Redesigning a nanobody against a Polaromonas Hpt domain-containing protein

The target is an Hpt domain-containing protein from Polaromonas: MSRSRLELLQFMEAQRADYRRTLPEKMTQIEALWHDAQQAGEAPDKLGALERLAHSLHGTAGTYGFRDLSHAGHALELAVRALMDAGAAPTGAQQLQITQAINAVRLSLPSQSPLTLP

The starting nanobody, numbered sequentially along its chain, is: EVQLVESGGGLVRAGGSLRLSCAASLRGYTFNDLFLGWFRQDPGKEREFVAAILVSNGATSYPDSVKGRFTISKDNARNAVYLQMNNLKPEDTAVYYCAVIEFPGPGTVEASYWGQGTQVTVSS

Here is the predicted structure of the unmutated complex.
Amino acid sequence: MSRSRLELLQFMEAQRADYRRTLPEKMTQIEALWHDAQQAGEAPDKLGALERLAHSLHGTAGTYGFRDLSHAGHALELAVRALMDAGAAPTGAQQLQITQAINAVRLSLPSQSPLTLP
Amino acid sequence: EVQLVESGGGLVRAGGSLRLSCAASLRGYTFNDLFLGWFRQDPGKEREFVAAILVSNGATSYPDSVKGRFTISKDNARNAVYLQMNNLKPEDTAVYYCAVIEFPGPGTVEASYWGQGTQVTVSS
Repeated sequence: MSRSRLELLQFMEAQRADYRRTLPEKMTQIEALWHDAQQAGEAPDKLGALERLAHSLHGTAGTYGFRDLSHAGHALELAVRALMDAGAAPTGAQQLQITQAINAVRLSLPSQSPLTLP
Repeated sequence: EVQLVESGGGLVRAGGSLRLSCAASLRGYTFNDLFLGWFRQDPGKEREFVAAILVSNGATSYPDSVKGRFTISKDNARNAVYLQMNNLKPEDTAVYYCAVIEFPGPGTVEASYWGQGTQVTVSS
């Protein structure tokens, strides 16, 4: 590996590590937004914020090579978008779909690896 | 799909400055999600990393050979990145390419969607 390619790789690994450290807070934000979206009078704003966060997660995690996380973010984005497009209170099936998508994001976090848990 | 087009190369005397531009035409990608970089190549040699930017957070990286002289920057509104090259030296003479930097997994970095390149010539 050339010296300049090694320096580029080291830069990219550092950026990936920094991004990984932001993920617990993003997960907390996702859970809070979904909780708040189910409260009276909050749903449109909170669903919009959740959709944007899921969209950003899909793109950014993919850029850093977290493929499972990126796919889970995309699934969440689509589920939230479908609820927003329906324009009505979520059905039990829609609530389950979003809850399952949020669980998939949680399980895809790199810090969830069983090999590194204390 | 990404298409990158470099511009701004030319002939300059040692100590001078040039500003290169890289315009991106995107299909299926969001500019803010890209890692973009500048690379340069002398005839008969492999392409050398010169500058990188992570568009989402603006983080940059440079090899020691250009640190303090070259600056990469971005313009999200124009889907473009730039390379400001100051205090140019004859050894900076090369074809300069813009590329998407990909990180397919740990320990691996790749560059793709190379532009056609723009010639920079620094005379003594």

All structures and binding effects here are computed estimates that only experiments could confirm.

Problem. The first round makes two changes in the binder's CDR3, F103S and P104Y. What happens when one aromatic ring is removed and another appears next door?

Solution. Computed binding stays about level, and the starting design remains the parent, the design on which the next change is made. Phe103 lies against the target's Met12, Glu13, Arg16 and Tyr64. Serine keeps Met12, hydrogen-bonds to Arg16 and forms a backbone hydrogen bond with target Gly65, while Tyr104 only grazes target Arg67. New polar contacts may offset lost packing, but the two changes cannot be judged separately.

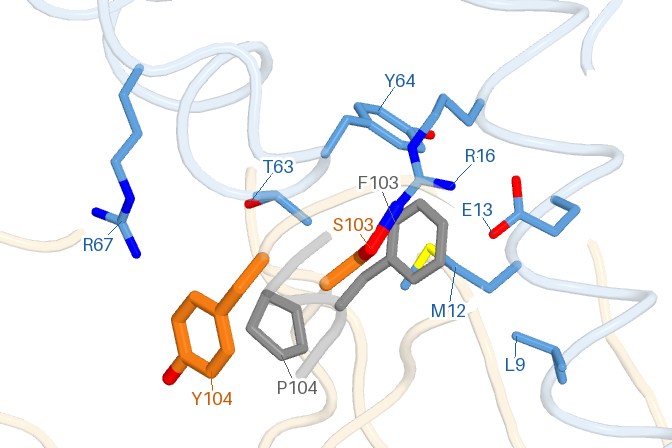
F103S and P104Y near target Met12, Arg16, Tyr64 and Arg67, with old side chains gray, new ones orange and target residues blue. Here and below, any dashes link polar atoms that lie close in one sampled model; the text counts only contacts that most of the models share.

Problem. D33L replaces an acidic side chain in CDR1 with a hydrophobic one of similar size. How does the design respond?

Solution. Computed binding goes up, and this design becomes the parent. Like the aspartate, Leu33 rests against target Gly59 and makes a backbone hydrogen bond to target Thr63, and it also reaches the target's Thr60. Glycine offers no charge to pair with, so leucine probably suits this surface better than a carboxylate that prefers water.

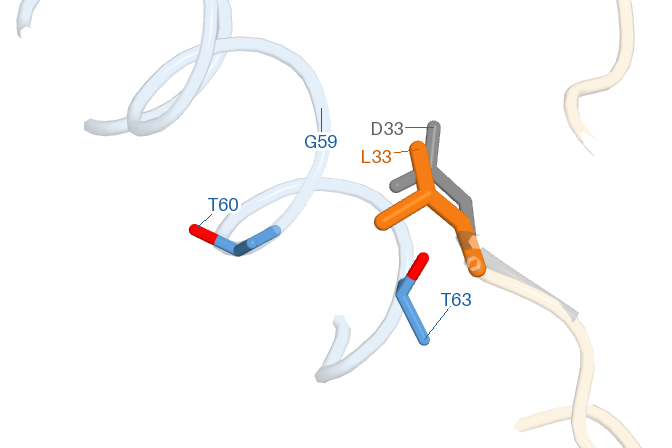
D33L beside target Gly59, Thr60 and Thr63.

Problem. Y29F removes a hydroxyl from a ring in CDR1. Does it matter?

Solution. The prediction hardly moves, and the parent stays. Neither ring makes lasting contact with the target, so the hydroxyl seems to have no interface role.

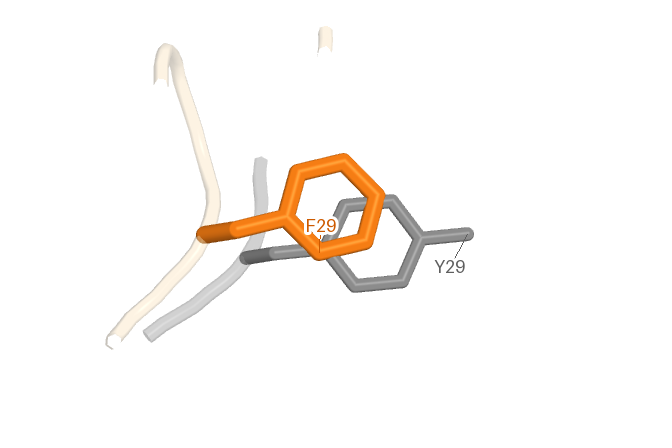
Y29F, with no target residue close enough to draw.

Problem. This round combines L34Q, a polar substitution in CDR1, with T108S, which removes a methyl group in CDR3. Where does the pair land?

Solution. It comes out ahead in the prediction, and both changes pass into the new parent. Gln34 brushes target Thr63, whereas the leucine had no steady contact. Ser108 lightly touches target Leu9, as threonine did, and now Glu13 too. Meanwhile binder Leu33 loses its packing against target Thr60, and binder Gly107 loses its backbone hydrogen bond to Glu13. These contacts do not explain the gain, and neither change can claim it alone.

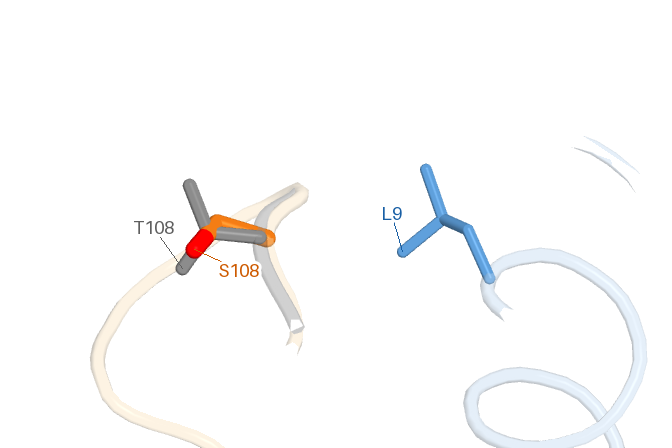
T108S next to target Leu9.

Problem. S61G strips the small polar side chain from a CDR2 position. What follows?

Solution. Computed binding goes down, so the serine stays. In the parent, Ser61 hydrogen-bonds to target Glu7 and sits against target Phe11. Glycine loses that bond and only skims the ring. The binder's Leu54 and Asn57 also let go of target Gln15, and new backbone hydrogen bonds elsewhere apparently fail to compensate. The serine may help hold this stretch of CDR2 against the target helix.

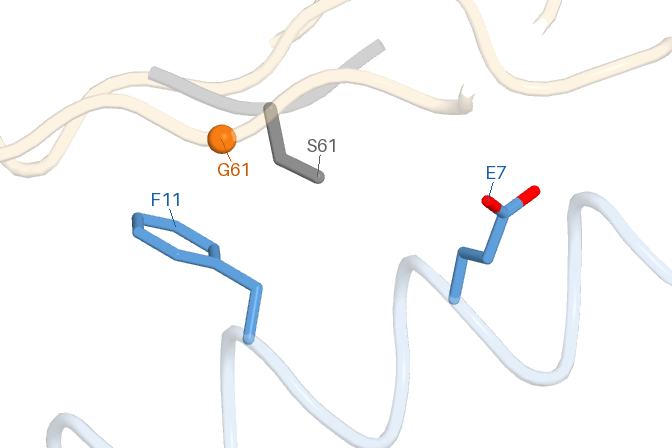
S61G with target Glu7 and Phe11.

Problem. What about G107V, which puts a branched side chain on a flexible position in CDR3?

Solution. The predicted result is about even, and the change is set aside. Glycine grazes the target's Leu9 and Glu13, and valine grazes its Leu9 and Leu115. A salt bridge between binder Asp64 and target Arg3 disappears with no evident net cost. Position 107 seems to lie at the rim, where valine finds room but little to grip.

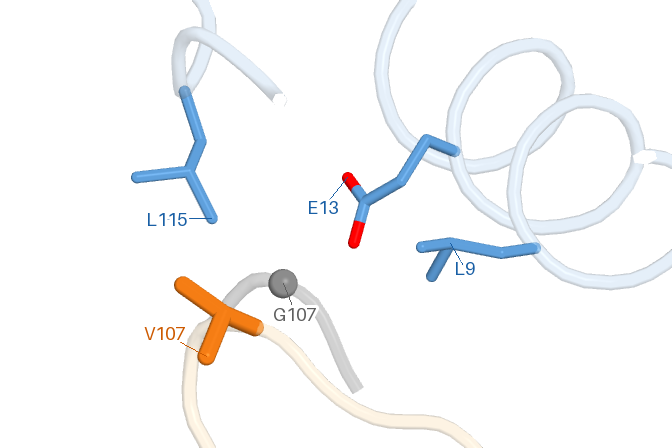
G107V near target Leu9, Glu13 and Leu115.

Problem. F35M exchanges a CDR1 ring for a flexible chain that is also hydrophobic. How do they compare?

Solution. The methionine design falls far behind in the prediction, and Phe35 is retained. The ring contacts the target's Phe11, Met12, Gln15, Thr63 and Tyr64, while methionine holds only Phe11 and Met12. Binder Phe39, Ala52 and Ile101 also lose packing against target Leu8, Phe11 and Met12, respectively. A broad, rigid ring probably spans this site in a way that a slender chain cannot.

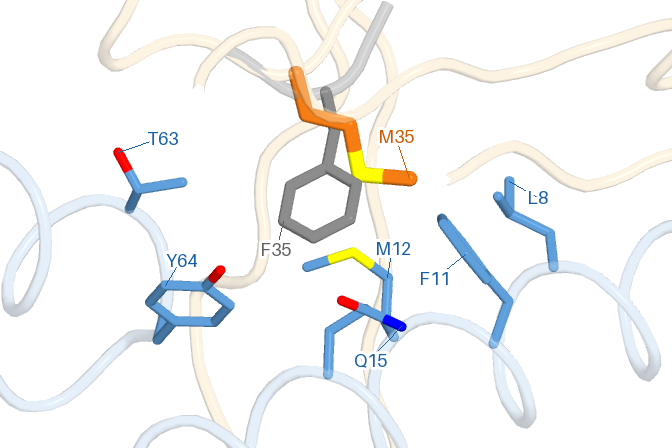
F35M among target Phe11, Met12, Gln15, Thr63 and Tyr64.

Problem. P104A replaces a CDR3 proline with alanine. What does the prediction make of that?

Solution. Here computed binding goes up, and Ala104 joins the parent. Neither residue has a steady contact with the target, so contacts offer no explanation. An effect on the loop's shape is possible, though unproven.

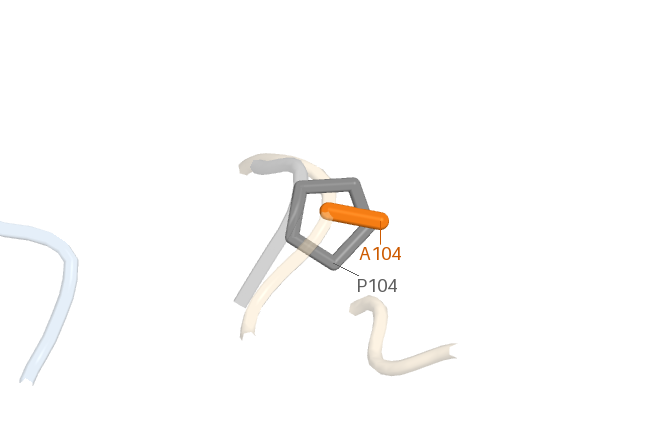
P104A, with no target residue within drawing range.

Problem. N32G removes an amide side chain from CDR1. What is the effect?

Solution. Predicted binding is essentially unchanged, and the parent keeps Asn32. Neither asparagine nor glycine engages the target consistently, so there is little at the interface to gain or lose.

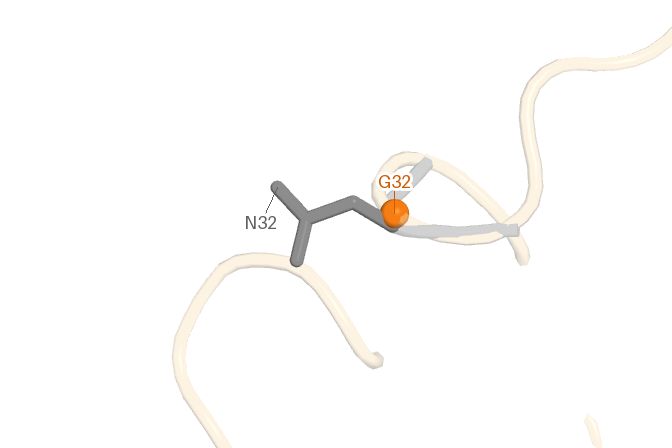
N32G, with no target residue near enough to show.

Problem. F103Y adds a hydroxyl to a ring in CDR3. How does the design fare?

Solution. Computed binding goes down sharply, and the parent is kept. Tyrosine still lies against the target's Met12, Arg16 and Tyr64, but it loses Gly65 and forms a backbone hydrogen bond with target Thr63. Elsewhere, binder Leu54 leaves Tyr64, and binder Val109 loses its backbone hydrogen bond to target Arg5. Since the smaller serine was tolerated alongside P104Y, the likely trouble is the extra length of a hydroxyl-tipped ring, which may shift the loop.

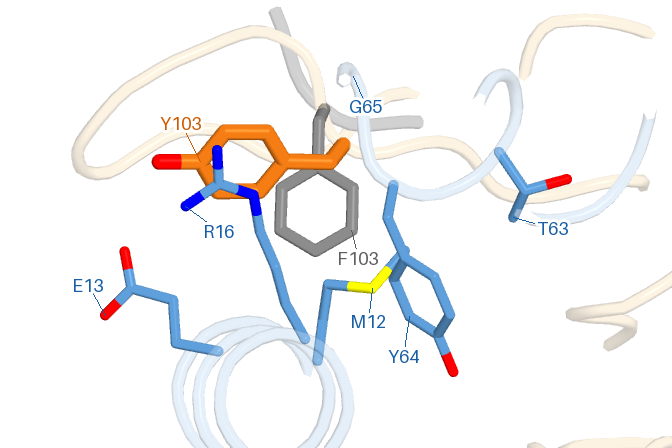
F103Y among target Met12, Arg16, Thr63, Tyr64 and Gly65.

Problem. S61L in CDR2 and G107F in CDR3 both add hydrophobic bulk. What do they do together?

Solution. The pair comes out behind in the prediction, and neither is kept. Leu61 contacts the target's Glu7, Leu8 and Phe11 but cannot make serine's hydrogen bond to Glu7. Phe107 finds target Leu117. In the binder's framework, Phe39, Phe49 and Pro63 lose packing against target Leu8, Glu7 and Ser4, respectively. The added bulk may push the framework off the helix, though either change could be responsible.

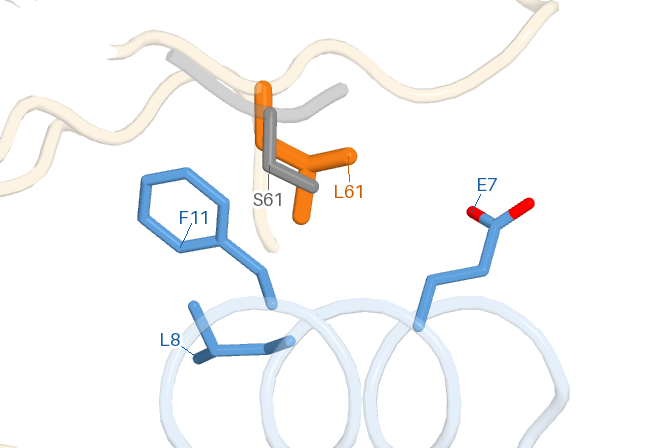
S61L beside target Glu7, Leu8 and Phe11.

Problem. Now A59P, a proline in CDR2, accompanies F103Y. Where does this combination stand?

Solution. It trails the parent by a wide margin in computed binding and is dropped. Pro59 keeps alanine's contact with target Phe11 and adds Gln15, but binder Leu54 and Asn57 lose their hold on Gln15. Tyr103 again bonds to the backbone of target Thr63, this time losing Met12 as well as Gly65. F103Y alone caused a large predicted drop, so proline evidently provides no rescue, and its own effect is unknown.

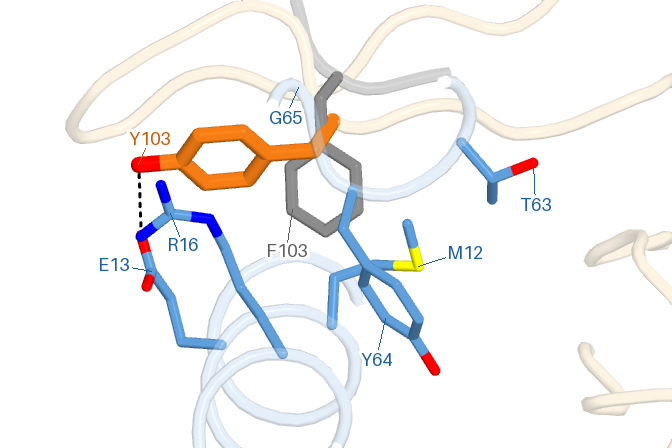
F103Y with target Met12, Arg16, Thr63, Tyr64 and Gly65.

Problem. Y29F returns, on a parent that has since acquired L34Q, T108S and P104A. What happens in this setting?

Solution. Once more the prediction is about level, and Tyr29 stays. Neither ring settles against the target. Binder Val109 loses its packing with target Leu9, apparently at little cost.

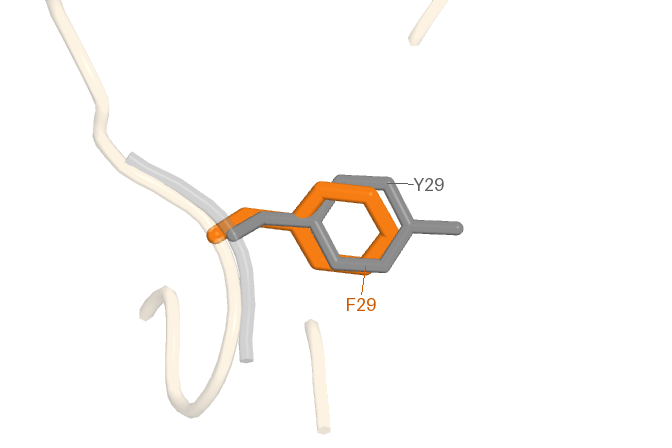
Y29F, with no target residue close enough to appear.

Problem. A59Y and S61D bring a large ring and a negative charge into CDR2. How does the target receive them?

Solution. Computed binding goes down, and the parent stands. Tyr59 rests on target Phe11, as alanine did, and gains no new partner. Asp61 also keeps Phe11, but it replaces the hydrogen bond to target Glu7 with a like charge close by. Repulsion is a plausible cause, although the tyrosine may contribute.

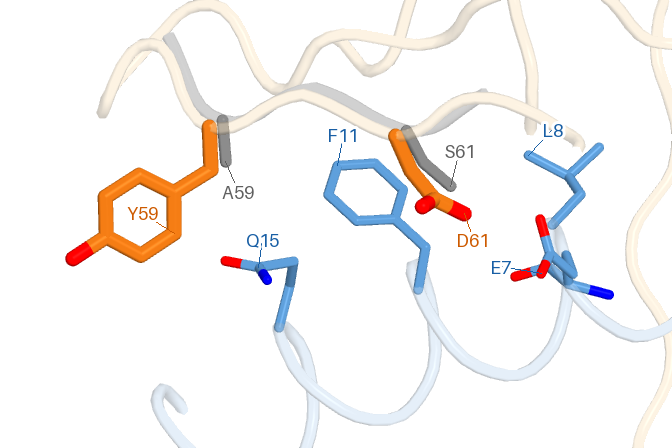
A59Y and S61D near target Glu7, Leu8, Phe11 and Gln15.

Problem. T60I makes a branched residue in the binder's CDR2 more hydrophobic. Does the prediction shift?

Solution. There is no appreciable shift, and the threonine remains. Both side chains make only glancing contact with target Phe11, so the added hydrophobic surface probably goes unused.

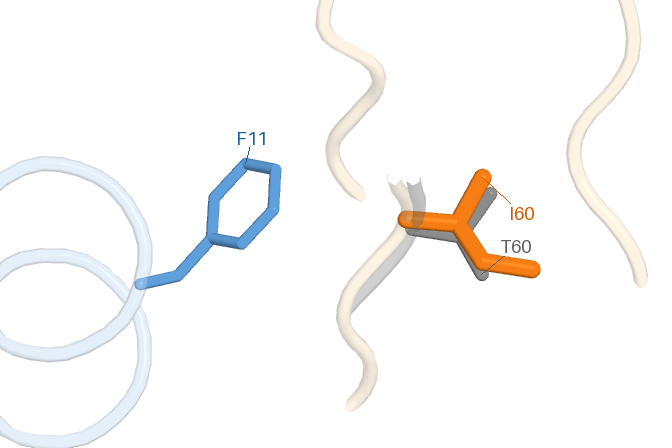
T60I near target Phe11.

Problem. A52G takes a single methyl group out of CDR2. What comes of it?

Solution. This design comes out behind in the prediction, so Ala52 is kept. Alanine nestles against target Phe11, which glycine scarcely reaches. Binder Phe49 gains a backbone hydrogen bond to target Ser4, but that appears insufficient. The methyl probably fills a small space beside the ring.

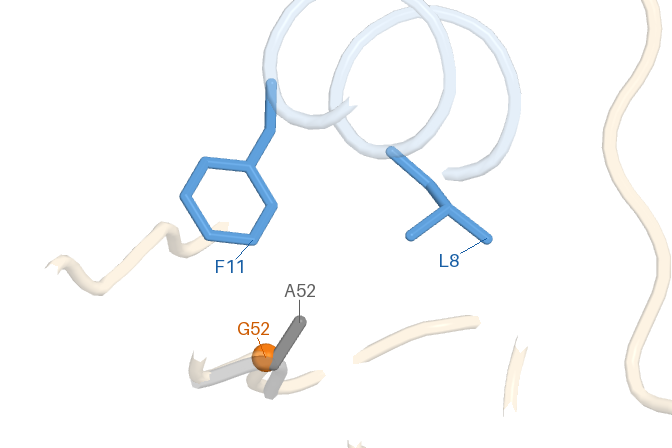
A52G beside target Leu8 and Phe11.

Problem. F35L tries a branched aliphatic side chain in place of the CDR1 ring. How does it perform?

Solution. Computed binding goes down steeply, and the parent is unchanged. Like methionine, leucine keeps the target's Phe11 and Met12 but loses its Gln15, Thr63 and Tyr64. Binder Ser61 also loses its hydrogen bond to target Glu7, and the acidic binder Asp64 now sits near that glutamate. Both replacements suggest that hydrophobicity alone is not enough at position 35, and that the ring's shape and reach matter.

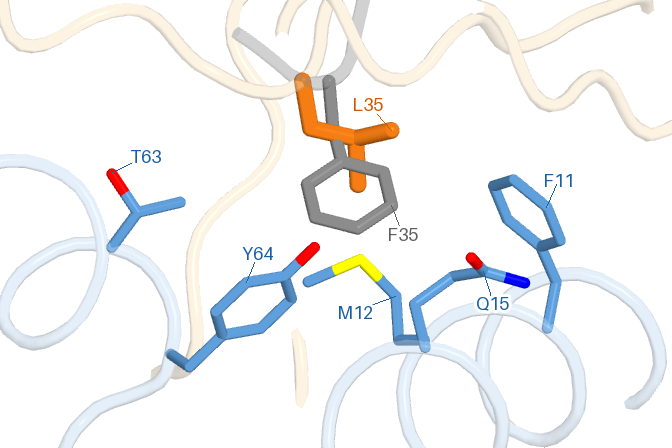
F35L among target Phe11, Met12, Gln15, Thr63 and Tyr64.

Problem. E102K reverses a charge in CDR3. What does that do?

Solution. The two designs come out about equal in the prediction, and Glu102 stays. Glutamate and lysine each just brush target Met12, and neither has a charged partner on the target, which may explain why the sign matters so little.

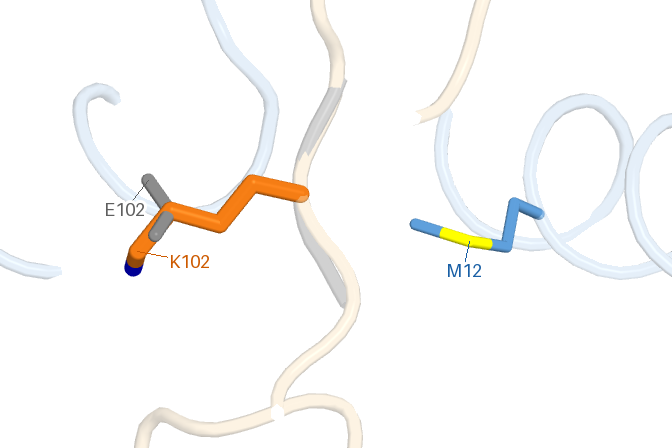
E102K near target Met12.

The best design overall carries D33L, L34Q, P104A and T108S. It comes out far ahead of the start in the prediction, and its interface is modelled with confidence.

Its sequence is: EVQLVESGGGLVRAGGSLRLSCAASLRGYTFNLQFLGWFRQDPGKEREFVAAILVSNGATSYPDSVKGRFTISKDNARNAVYLQMNNLKPEDTAVYYCAVIEFAGPGSVEASYWGQGTQVTVSS

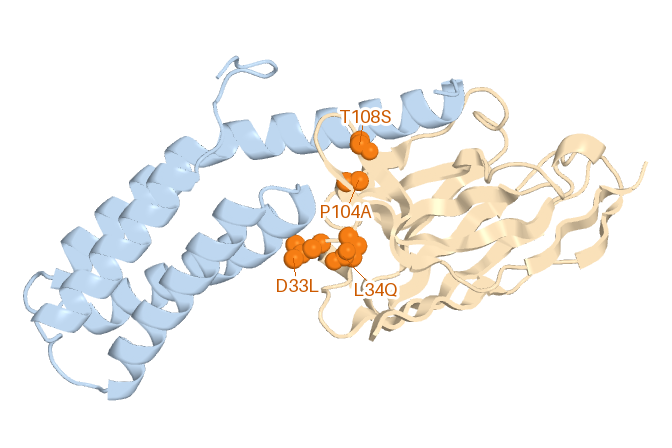
The final complex, with the target pale blue, the binder pale orange and the side chains that differ from the start as orange spheres.

What, then, does this target want from a binder? The predictions favor close hydrophobic cover over its helical Leu8, Phe11 and Met12, extending to Thr63 and Tyr64. On the binder, that means an aromatic ring at position 35 and a snug alanine at 52. Phenylalanine suits position 103, although serine is tolerated there when paired with Tyr104. Binder Phe39, Phe49, Ile101 and Val109 surround target Leu8, while Leu54 and Asn57 hold target Gln15, but none of these binder positions was varied.

Polarity should match the local surface. The predictions favor leucine over aspartate at binder position 33, against target Gly59, and a small, neutral hydrogen-bond donor, serine, at binder position 61, facing target Glu7. They also favor Ala104 and the pair Gln34 and Ser108, for reasons the contacts leave open.

The changes to avoid, by these predictions, are methionine or leucine at 35, tyrosine at 103, and glycine at 52 or 61. Bulk or negative charge at 61 is also suspect, though each was tried only alongside another change. The single changes at binder positions 29, 32, 60, 102 and 107, which touch the target lightly or not at all, leave computed binding about where it was.